# Mutating a nanobody against FlgC

The target is FlgC, a flagellar basal body rod protein from Methylobacterium.

Target sequence: MGEVTGRDLAIGGMRVQAARLRVIMENLANAESTAATPGGDPYRRRHVLFEPVGEDPSPRLRVAANTSAFPLRRMADHPAADAAGLVKLPNVNSVAETMDLRNAIGAYQKNLDVVSAFERIEQATIDVLKA

Starting nanobody, numbered sequentially along the chain: QVKLEESGGGLVQAGGSLRLSCAASERADRVGLMAWFRQAPGAEREFVAVIIWRGNPTYYADSVKGRFTISRDNAKVTVYLQMNNLKREDTAVYFCAVDVFGDSRTGRPDFLYWGQGTQVTVSS

The predicted pose of the binder on its target:
Amino acid sequence: MGEVTGRDLAIGGMRVQAARLRVIMENLANAESTAATPGGDPYRRRHVLFEPVGEDPSPRLRVAANTSAFPLRRMADHPAADAAGLVKLPNVNSVAETMDLRNAIGAYQKNLDVVSAFERIEQATIDVLKA
Amino acid sequence: QVKLEESGGGLVQAGGSLRLSCAASERADRVGLMAWFRQAPGAEREFVAVIIWRGNPTYYADSVKGRFTISRDNAKVTVYLQMNNLKREDTAVYFCAVDVFGDSRTGRPDFLYWGQGTQVTVSS
Repeated sequence: MGEVTGRDLAIGGMRVQAARLRVIMENLANAESTAATPGGDPYRRRHVLFEPVGEDPSPRLRVAANTSAFPLRRMADHPAADAAGLVKLPNVNSVAETMDLRNAIGAYQKNLDVVSAFERIEQATIDVLKA
Repeated sequence: QVKLEESGGGLVQAGGSLRLSCAASERADRVGLMAWFRQAPGAEREFVAVIIWRGNPTYYADSVKGRFTISRDNAKVTVYLQMNNLKREDTAVYFCAVDVFGDSRTGRPDFLYWGQGTQVTVSS
């Protein structure tokens, strides 16, 4: 069994949350990114999947596209409108993404607090040994 | 409500450098993160770099690692993007974003604000 410390888990957690932050922000940045061509597909929401790698505290990360249907809106003058005047809109729910963003920031900060706590304990031990 | 002022864009030859700046009209203790995105014509907005305000950890897109550096000035609530060894593929409009905590006392919601963008053009 490999050795994994609480500090190592917290560092791994920070990397996971950073990857989530990036993808969430990309979804928010493209929440209104429609196609350039008639009837074309807009931006498709993405999400992070993670897969454990043995006892590595940092799982392998993969970005996958959301397969849910695109909302449709009638916008006949729009460059992405099909023959019926319908435009496909990104399957991004901005309210849900904003909540996820806040959660990812919070989770990142909690892991950082754990790393900081280990660093303070290590410094206090060093200070005692120097006395 | 929150205003973002981007600056520093322009025309530069390949291999050159530019430094982008973005100042937020917000209190530093209300900022969760600031980030840079870019958008080339006909493309989706692409993540470039982010700095999480507390602790200053930074993350970069693979395409810019080692060439770009994000940093901040807490007192000015300003984020910077130092872009070195610029390539033609870096040509885009660069957007600043800021995550601002809500305030239940005033009813302000959590919100991610975007700047107007600044053009960076890399010529051969």

All structures and binding changes here are computed predictions, not measurements.

## 1. Ile52His and Asp110Gln

The nanobody's Ile52, in the CDR2 loop, rests against the target's Leu21 and Tyr108, while Asp110 in CDR3 forms a salt bridge with target Arg102. This variant is predicted to bind worse, so the starting design remains the incumbent.

No reliable bound arrangement emerges. Histidine may be too polar for that site, and glutamine gives up a charge pair; either could be responsible.

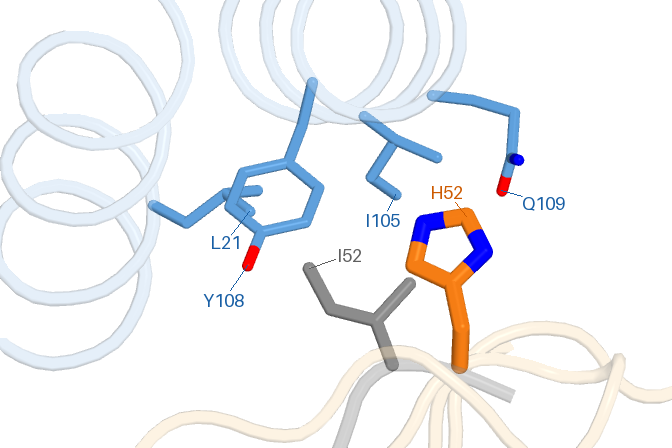
Ile52His, with the old side chain gray, the new one orange, and target Leu21, Ile105, Tyr108 and Gln109 blue. In every panel, a dashed line is a polar contact in that particular model; a bond that most other predictions lack is treated as absent in the text.

## 2. Leu33Lys and Phe101Asn

Leu33 in CDR1 touches the target's Met25 and Ile105, and Phe101 in CDR3 lies against target Arg102. Predicted affinity falls sharply, and the incumbent stays.

The new contacts are uncertain. Lysine probably brings a charge onto a greasy surface, though losing the aromatic ring may also matter.

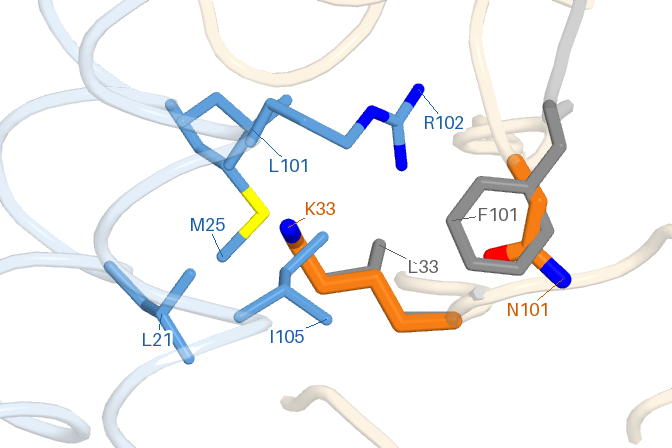
Leu33Lys and Phe101Asn overlaid on the incumbent's pose, near target Met25, Arg102 and Ile105.

## 3. Leu33Lys and Val50Ala

Lysine now comes with a trim to Val50 in CDR2, which, like Leu33, touches target Met25. The prediction is much weaker binding, and neither mutation is kept.

Again the nanobody cannot be placed with confidence. The shared lysine is the natural suspect, although it is never tested alone.

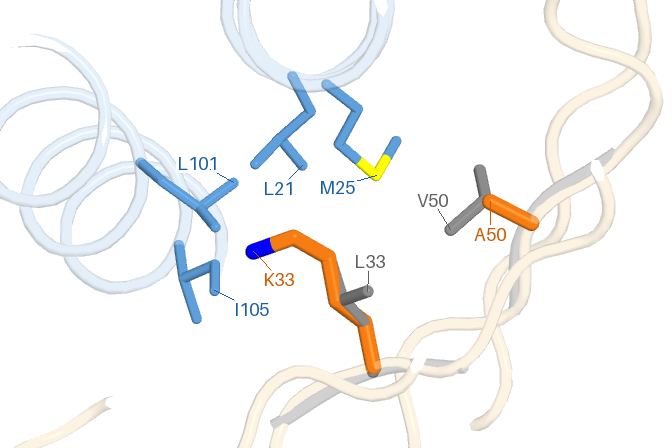
Leu33Lys and Val50Ala overlaid on the incumbent's pose, near target Leu21, Met25 and Ile105.

## 4. Leu33Met, Ile52Phe, Pro57Arg and Asp99Glu

Alongside the hydrophobic Leu33 and Ile52, this variant changes Pro57 in CDR2, which meets target Tyr108, and Asp99 in CDR3, which touches target Leu101 and pairs with Arg102. It is dropped, with far worse predicted binding.

Without a dependable structure, the cause is unclear. Every replacement is longer or bulkier, so crowding is plausible.

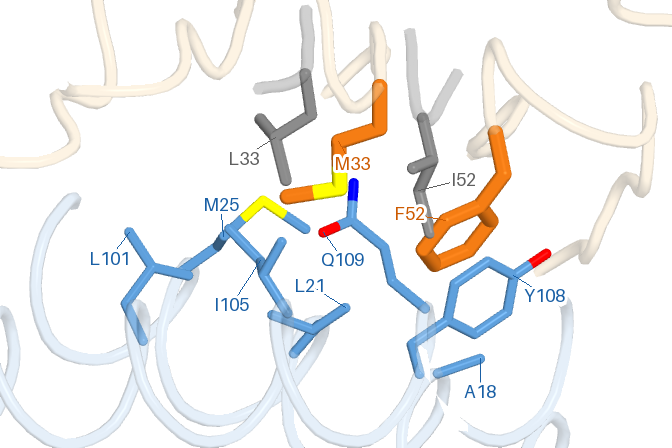
Leu33Met and Ile52Phe beside target Leu21, Met25, Ile105 and Tyr108.

## 5. Ala35Met and Tyr59Val

Ala35 in CDR1 only grazes target Met25. Tyr59 in CDR2 contacts the target's Ala18 and Tyr108, hydrogen-bonding to the latter. Modelled affinity worsens, leaving the incumbent in place.

The complex is too uncertain to inspect, but valine cannot supply tyrosine's ring or hydroxyl, and methionine may not fit where alanine does.

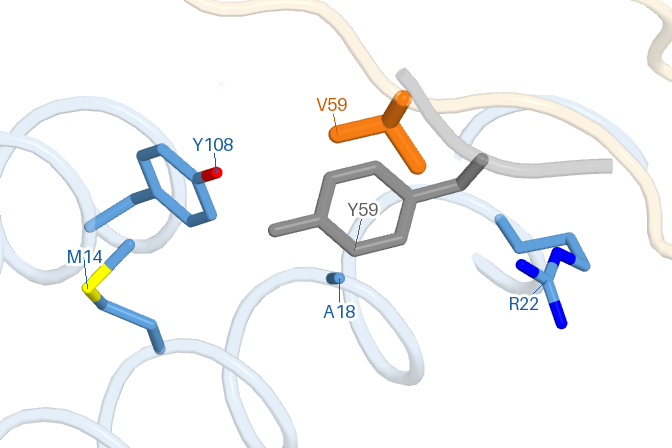
Tyr59Val beside target Met14, Ala18, Arg22 and Tyr108.

## 6. Leu33Gly and Asp99Glu

The binder's Leu33, against target Met25 and Ile105, becomes glycine, while Asp99, paired with target Arg102, grows by one carbon. The predicted call is reduced binding, so both mutations are discarded.

No trustworthy pose results. Glycine presumably leaves hydrophobic surface uncovered, and the longer acid may shift the salt bridge.

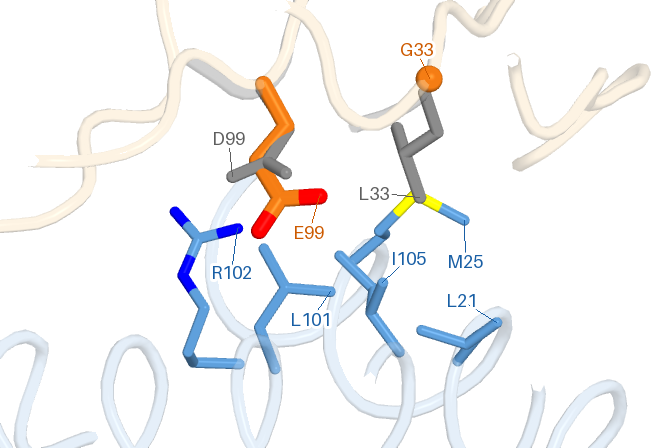
Leu33Gly and Asp99Glu overlaid on the incumbent's pose, near target Met25, Leu101, Arg102 and Ile105.

## 7. Asp29Ser and Arg54Ser

Asp29 in CDR1 has no consistent target contact, whereas Arg54 in CDR2 leans on target Gln109. The double serine variant is expected to bind worse and is set aside.

Its placement is unresolved. Shortening Arg54 seems the likelier cause, though Asp29 could influence loop shape.

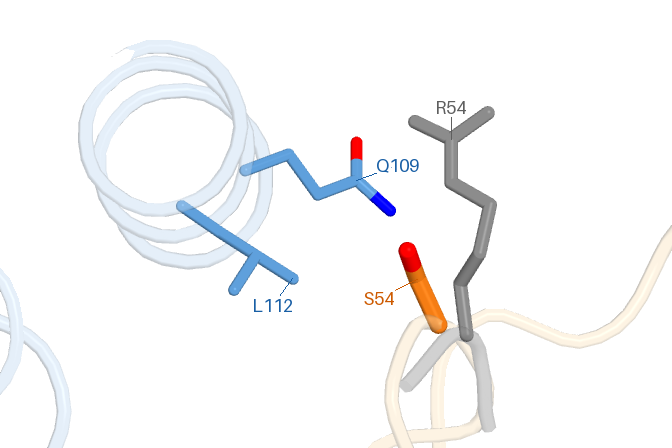
Arg54Ser beside target Gln109 and Leu112.

## 8. Leu33Ile and Asp99Tyr

The binder's Leu33, on target Met25 and Ile105, changes its branching. Asp99, which touches target Leu101 and pairs with Arg102, becomes aromatic. Predicted affinity improves greatly, making this the new incumbent.

Ile33 keeps leucine's partners and adds target Leu101. Tyr99 gives up the salt bridge but spreads across the target's Leu101, Arg102 and Ile105. Elsewhere in the binder, Ala35 settles against target Met25, while Val100 loses its backbone hydrogen bond to target Arg102 and Phe101 moves from that arginine to Ile105.

Covering this hydrophobic patch appears to be worth more than the charge pair, although the two mutations share the credit.

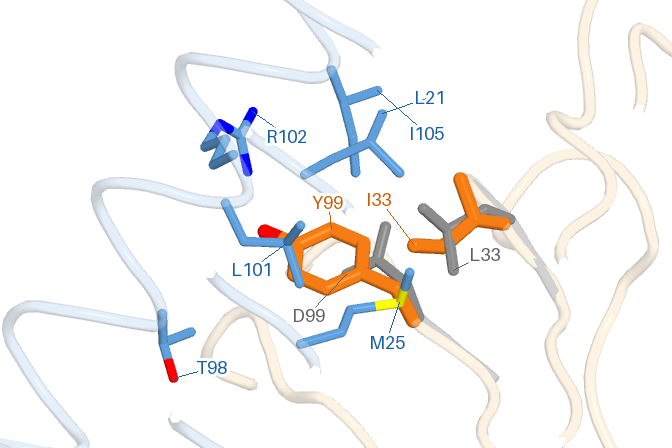
Leu33Ile and Asp99Tyr beside target Met25, Leu101, Arg102 and Ile105.

## 9. Arg54Asn and Tyr99Glu

In the new incumbent, Arg54 forms a salt bridge with target Asp113, and Tyr99 covers target Leu101, Arg102 and Ile105. The prediction is a large loss of binding, so both residues stay.

No convincing complex forms in the model. Asparagine lacks the charge for the bridge, and glutamate probably suits the hydrophobic patch poorly despite the nearby arginine.

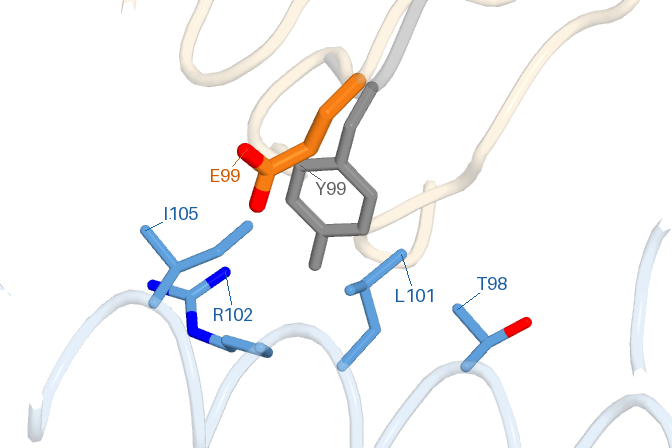
Tyr99Glu overlaid on the incumbent's pose, near target Leu101, Arg102 and Ile105.

## 10. Tyr59Leu, Tyr99Asp, Phe101Pro and Asp110Glu

Binder position 99 reverts to aspartate. Also changed are Tyr59, Phe101 and Asp110, whose target partners include Tyr108, Ile105 and Arg102, respectively. This variant is dropped, as it is predicted to bind far worse.

Asp99 regains its salt bridge but loses target Ile105, and Pro101 touches target Arg102 instead of that isoleucine. Leu59 reaches only target Ala18, Glu110 merely brushes target Thr98 and Arg102, and Ala35 loosens from target Met25. The restored bridge apparently cannot offset these losses.

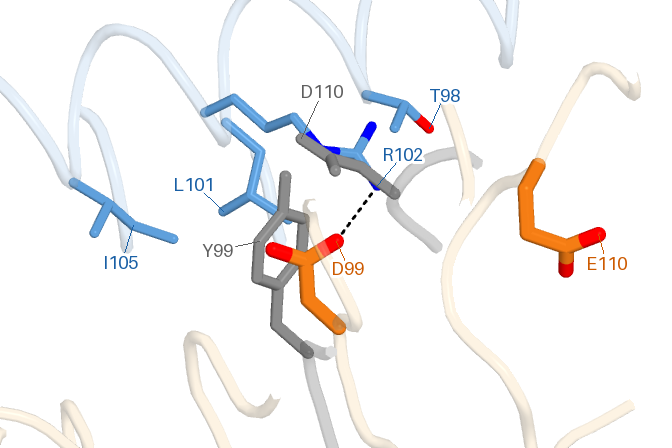
Tyr99Asp and Asp110Glu beside target Thr98, Leu101, Arg102 and Ile105.

## 11. Ile33Asp, Ile52Phe, Tyr59Phe and Phe111Leu

The binder's Ile33 sits among target Met25, Leu101 and Ile105. Its Ile52 and Tyr59 both meet target Tyr108, and Phe111 in CDR3 skims target Thr98. Computed affinity drops steeply, and the incumbent holds.

The contacts cannot be read reliably. Burying aspartate is likely costly, but extra bulk at 52 or the missing hydroxyl at 59 could contribute.

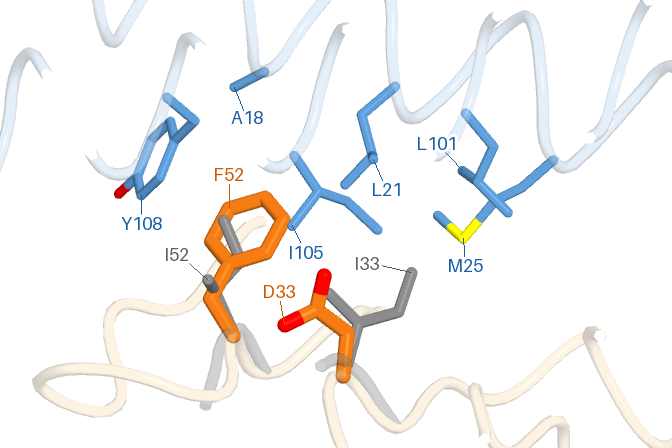
Ile33Asp and Ile52Phe beside target Leu21, Met25, Ile105 and Tyr108.

## 12. Tyr99Val, Phe101Ile, Phe111Val and Leu112Phe

Three CDR3 rings facing the target's Thr98 to Ile105 stretch become aliphatic, while Leu112, against target Leu28 and Leu101, becomes aromatic. The predicted call is greatly reduced binding, and nothing carries forward.

Val99 retains target Leu101 and Ile105 but misses Arg102. Ile101 still meets target Ile105, Val111 makes no lasting contact, and Phe112 keeps only target Leu28. The binder's Tyr59 also loses its hydrogen bond. Hydrophobicity alone seems insufficient without the shape and reach to match.

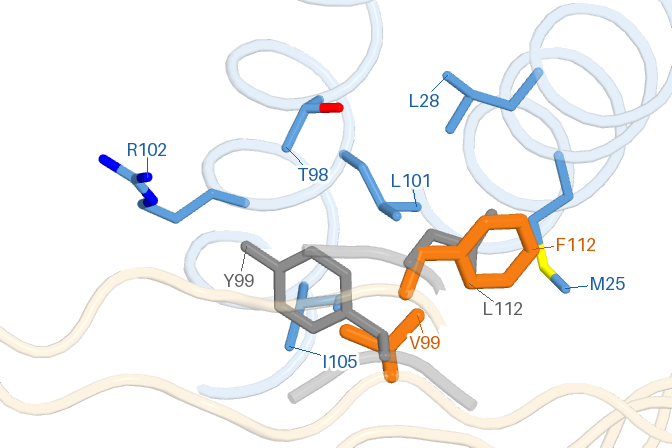
Tyr99Val and Leu112Phe beside target Leu28, Leu101, Arg102 and Ile105.

## 13. Pro57Trp, Tyr59Phe, Phe101Gln and Asp110His

The binder's Pro57 and Tyr59 both contact target Tyr108, its Phe101 touches target Ile105, and its Asp110 pairs with target Arg102. This variant binds worse in the prediction and is dropped.

Trp57 adds target Met14, but Phe59 loses target Tyr108, hydrogen bond included, and Gln101 finds no stable partner. His110 replaces the salt bridge with a hydrogen bond. The added tryptophan contact probably fails to repay the losses elsewhere.

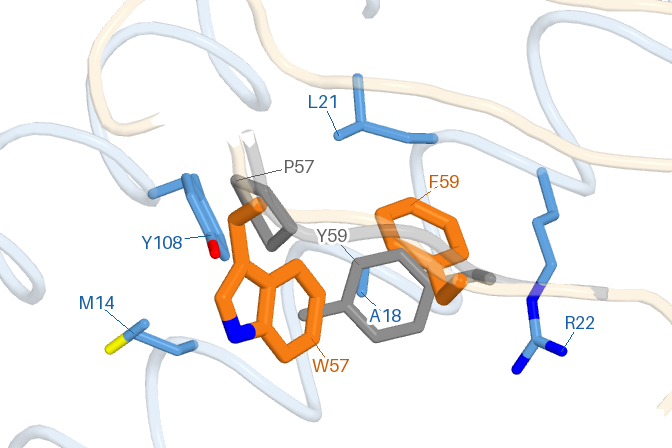
Pro57Trp and Tyr59Phe beside target Met14, Ala18 and Tyr108.

## 14. Pro57Glu, Tyr99Phe, Phe101Tyr and Asp110Asn

Pro57, beside target Tyr108, gains a charge, and Asp110, paired with target Arg102, loses one. Of the binder rings touching target Ile105, Tyr99 sheds a hydroxyl and Phe101 acquires one. Predicted affinity improves, and this variant becomes the incumbent.

Glu57 and Phe99 preserve their predecessors' contacts. Tyr101 lies along target Arg102 and hydrogen-bonds to Gln109, Asn110 hydrogen-bonds to that same arginine, and Arg54 gains a hydrogen bond to the backbone of target Gln109. The gain plausibly comes from new polar contacts around a preserved hydrophobic center, though no mutation is isolated.

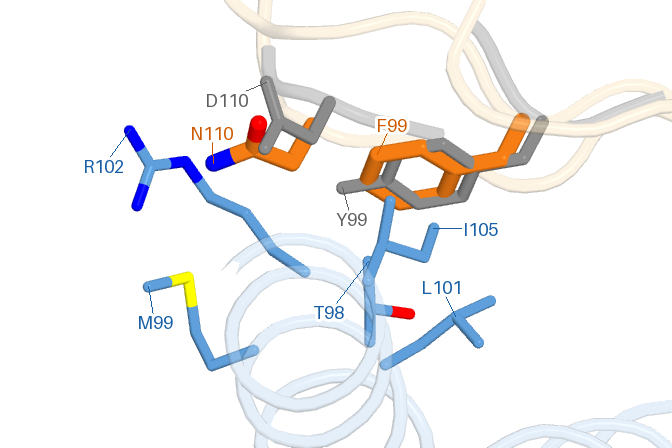
Tyr99Phe and Asp110Asn beside target Thr98, Leu101, Arg102 and Ile105.

## 15. Ile52Leu and Phe99Glu

The binder's Ile52 touches target Leu21 and Tyr108, and Phe99 covers target Leu101, Arg102 and Ile105. The prediction is much weaker binding, so the incumbent stands.

There is no reliable pose to examine. Every variant with glutamate at 99 fares worse, suggesting a poor match, but altered branching at 52 may also hurt.

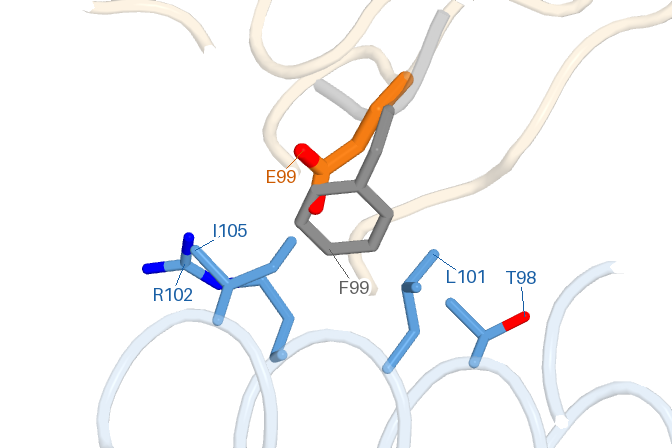
Phe99Glu beside target Thr98, Leu101, Arg102 and Ile105.

## What FlgC wants from a binder

The best design is variant 14, predicted to bind far better than the start, with a confidently modelled interface. It carries Leu33Ile, Pro57Glu, Asp99Phe, Phe101Tyr and Asp110Asn.

Final sequence: QVKLEESGGGLVQAGGSLRLSCAASERADRVGIMAWFRQAPGAEREFVAVIIWRGNETYYADSVKGRFTISRDNAKVTVYLQMNNLKREDTAVYFCAVFVYGDSRTGRPNFLYWGQGTQVTVSS

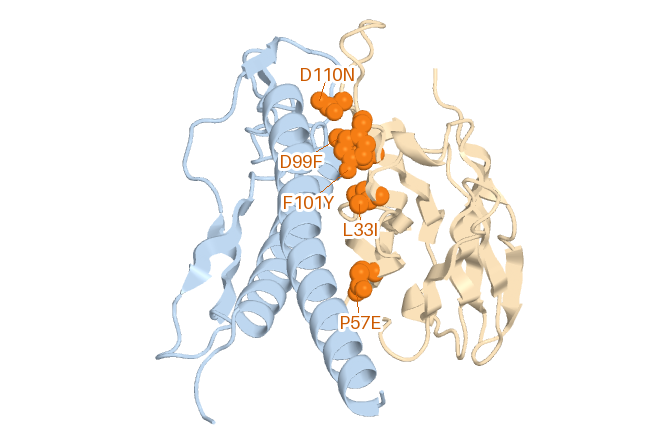
The final complex, with the target pale blue, the binder pale orange and side chains that differ from the start as orange spheres.

The predictions favor hydrophobic cover for the target's helical patch of Met25, Leu101 and Ile105: isoleucine at binder position 33 together with an aromatic ring at 99. Nearby, the binder keeps Ala35, Val50 and Leu112 against target Met25, and Ile52 against target Leu21 and Tyr108.

Around that center, they favor side chains that both pack and hydrogen-bond: Tyr59 with target Tyr108, and Tyr101 and Arg54 with target Gln109, with Arg54 also pairing with target Asp113. Target Arg102 need not have an acidic partner, since neutral Asn110 serves in the best design. Framework residues Phe37, Glu44, Arg45, Phe47 and Trp114 also carry the interface, but no variant tests them.

The predictions argue against charge or glycine at binder position 33, an acid or small side chain at 99, and replacing Ile52, Arg54 or Tyr59. Because the mutations always come in groups, these preferences are inferences from recurring patterns.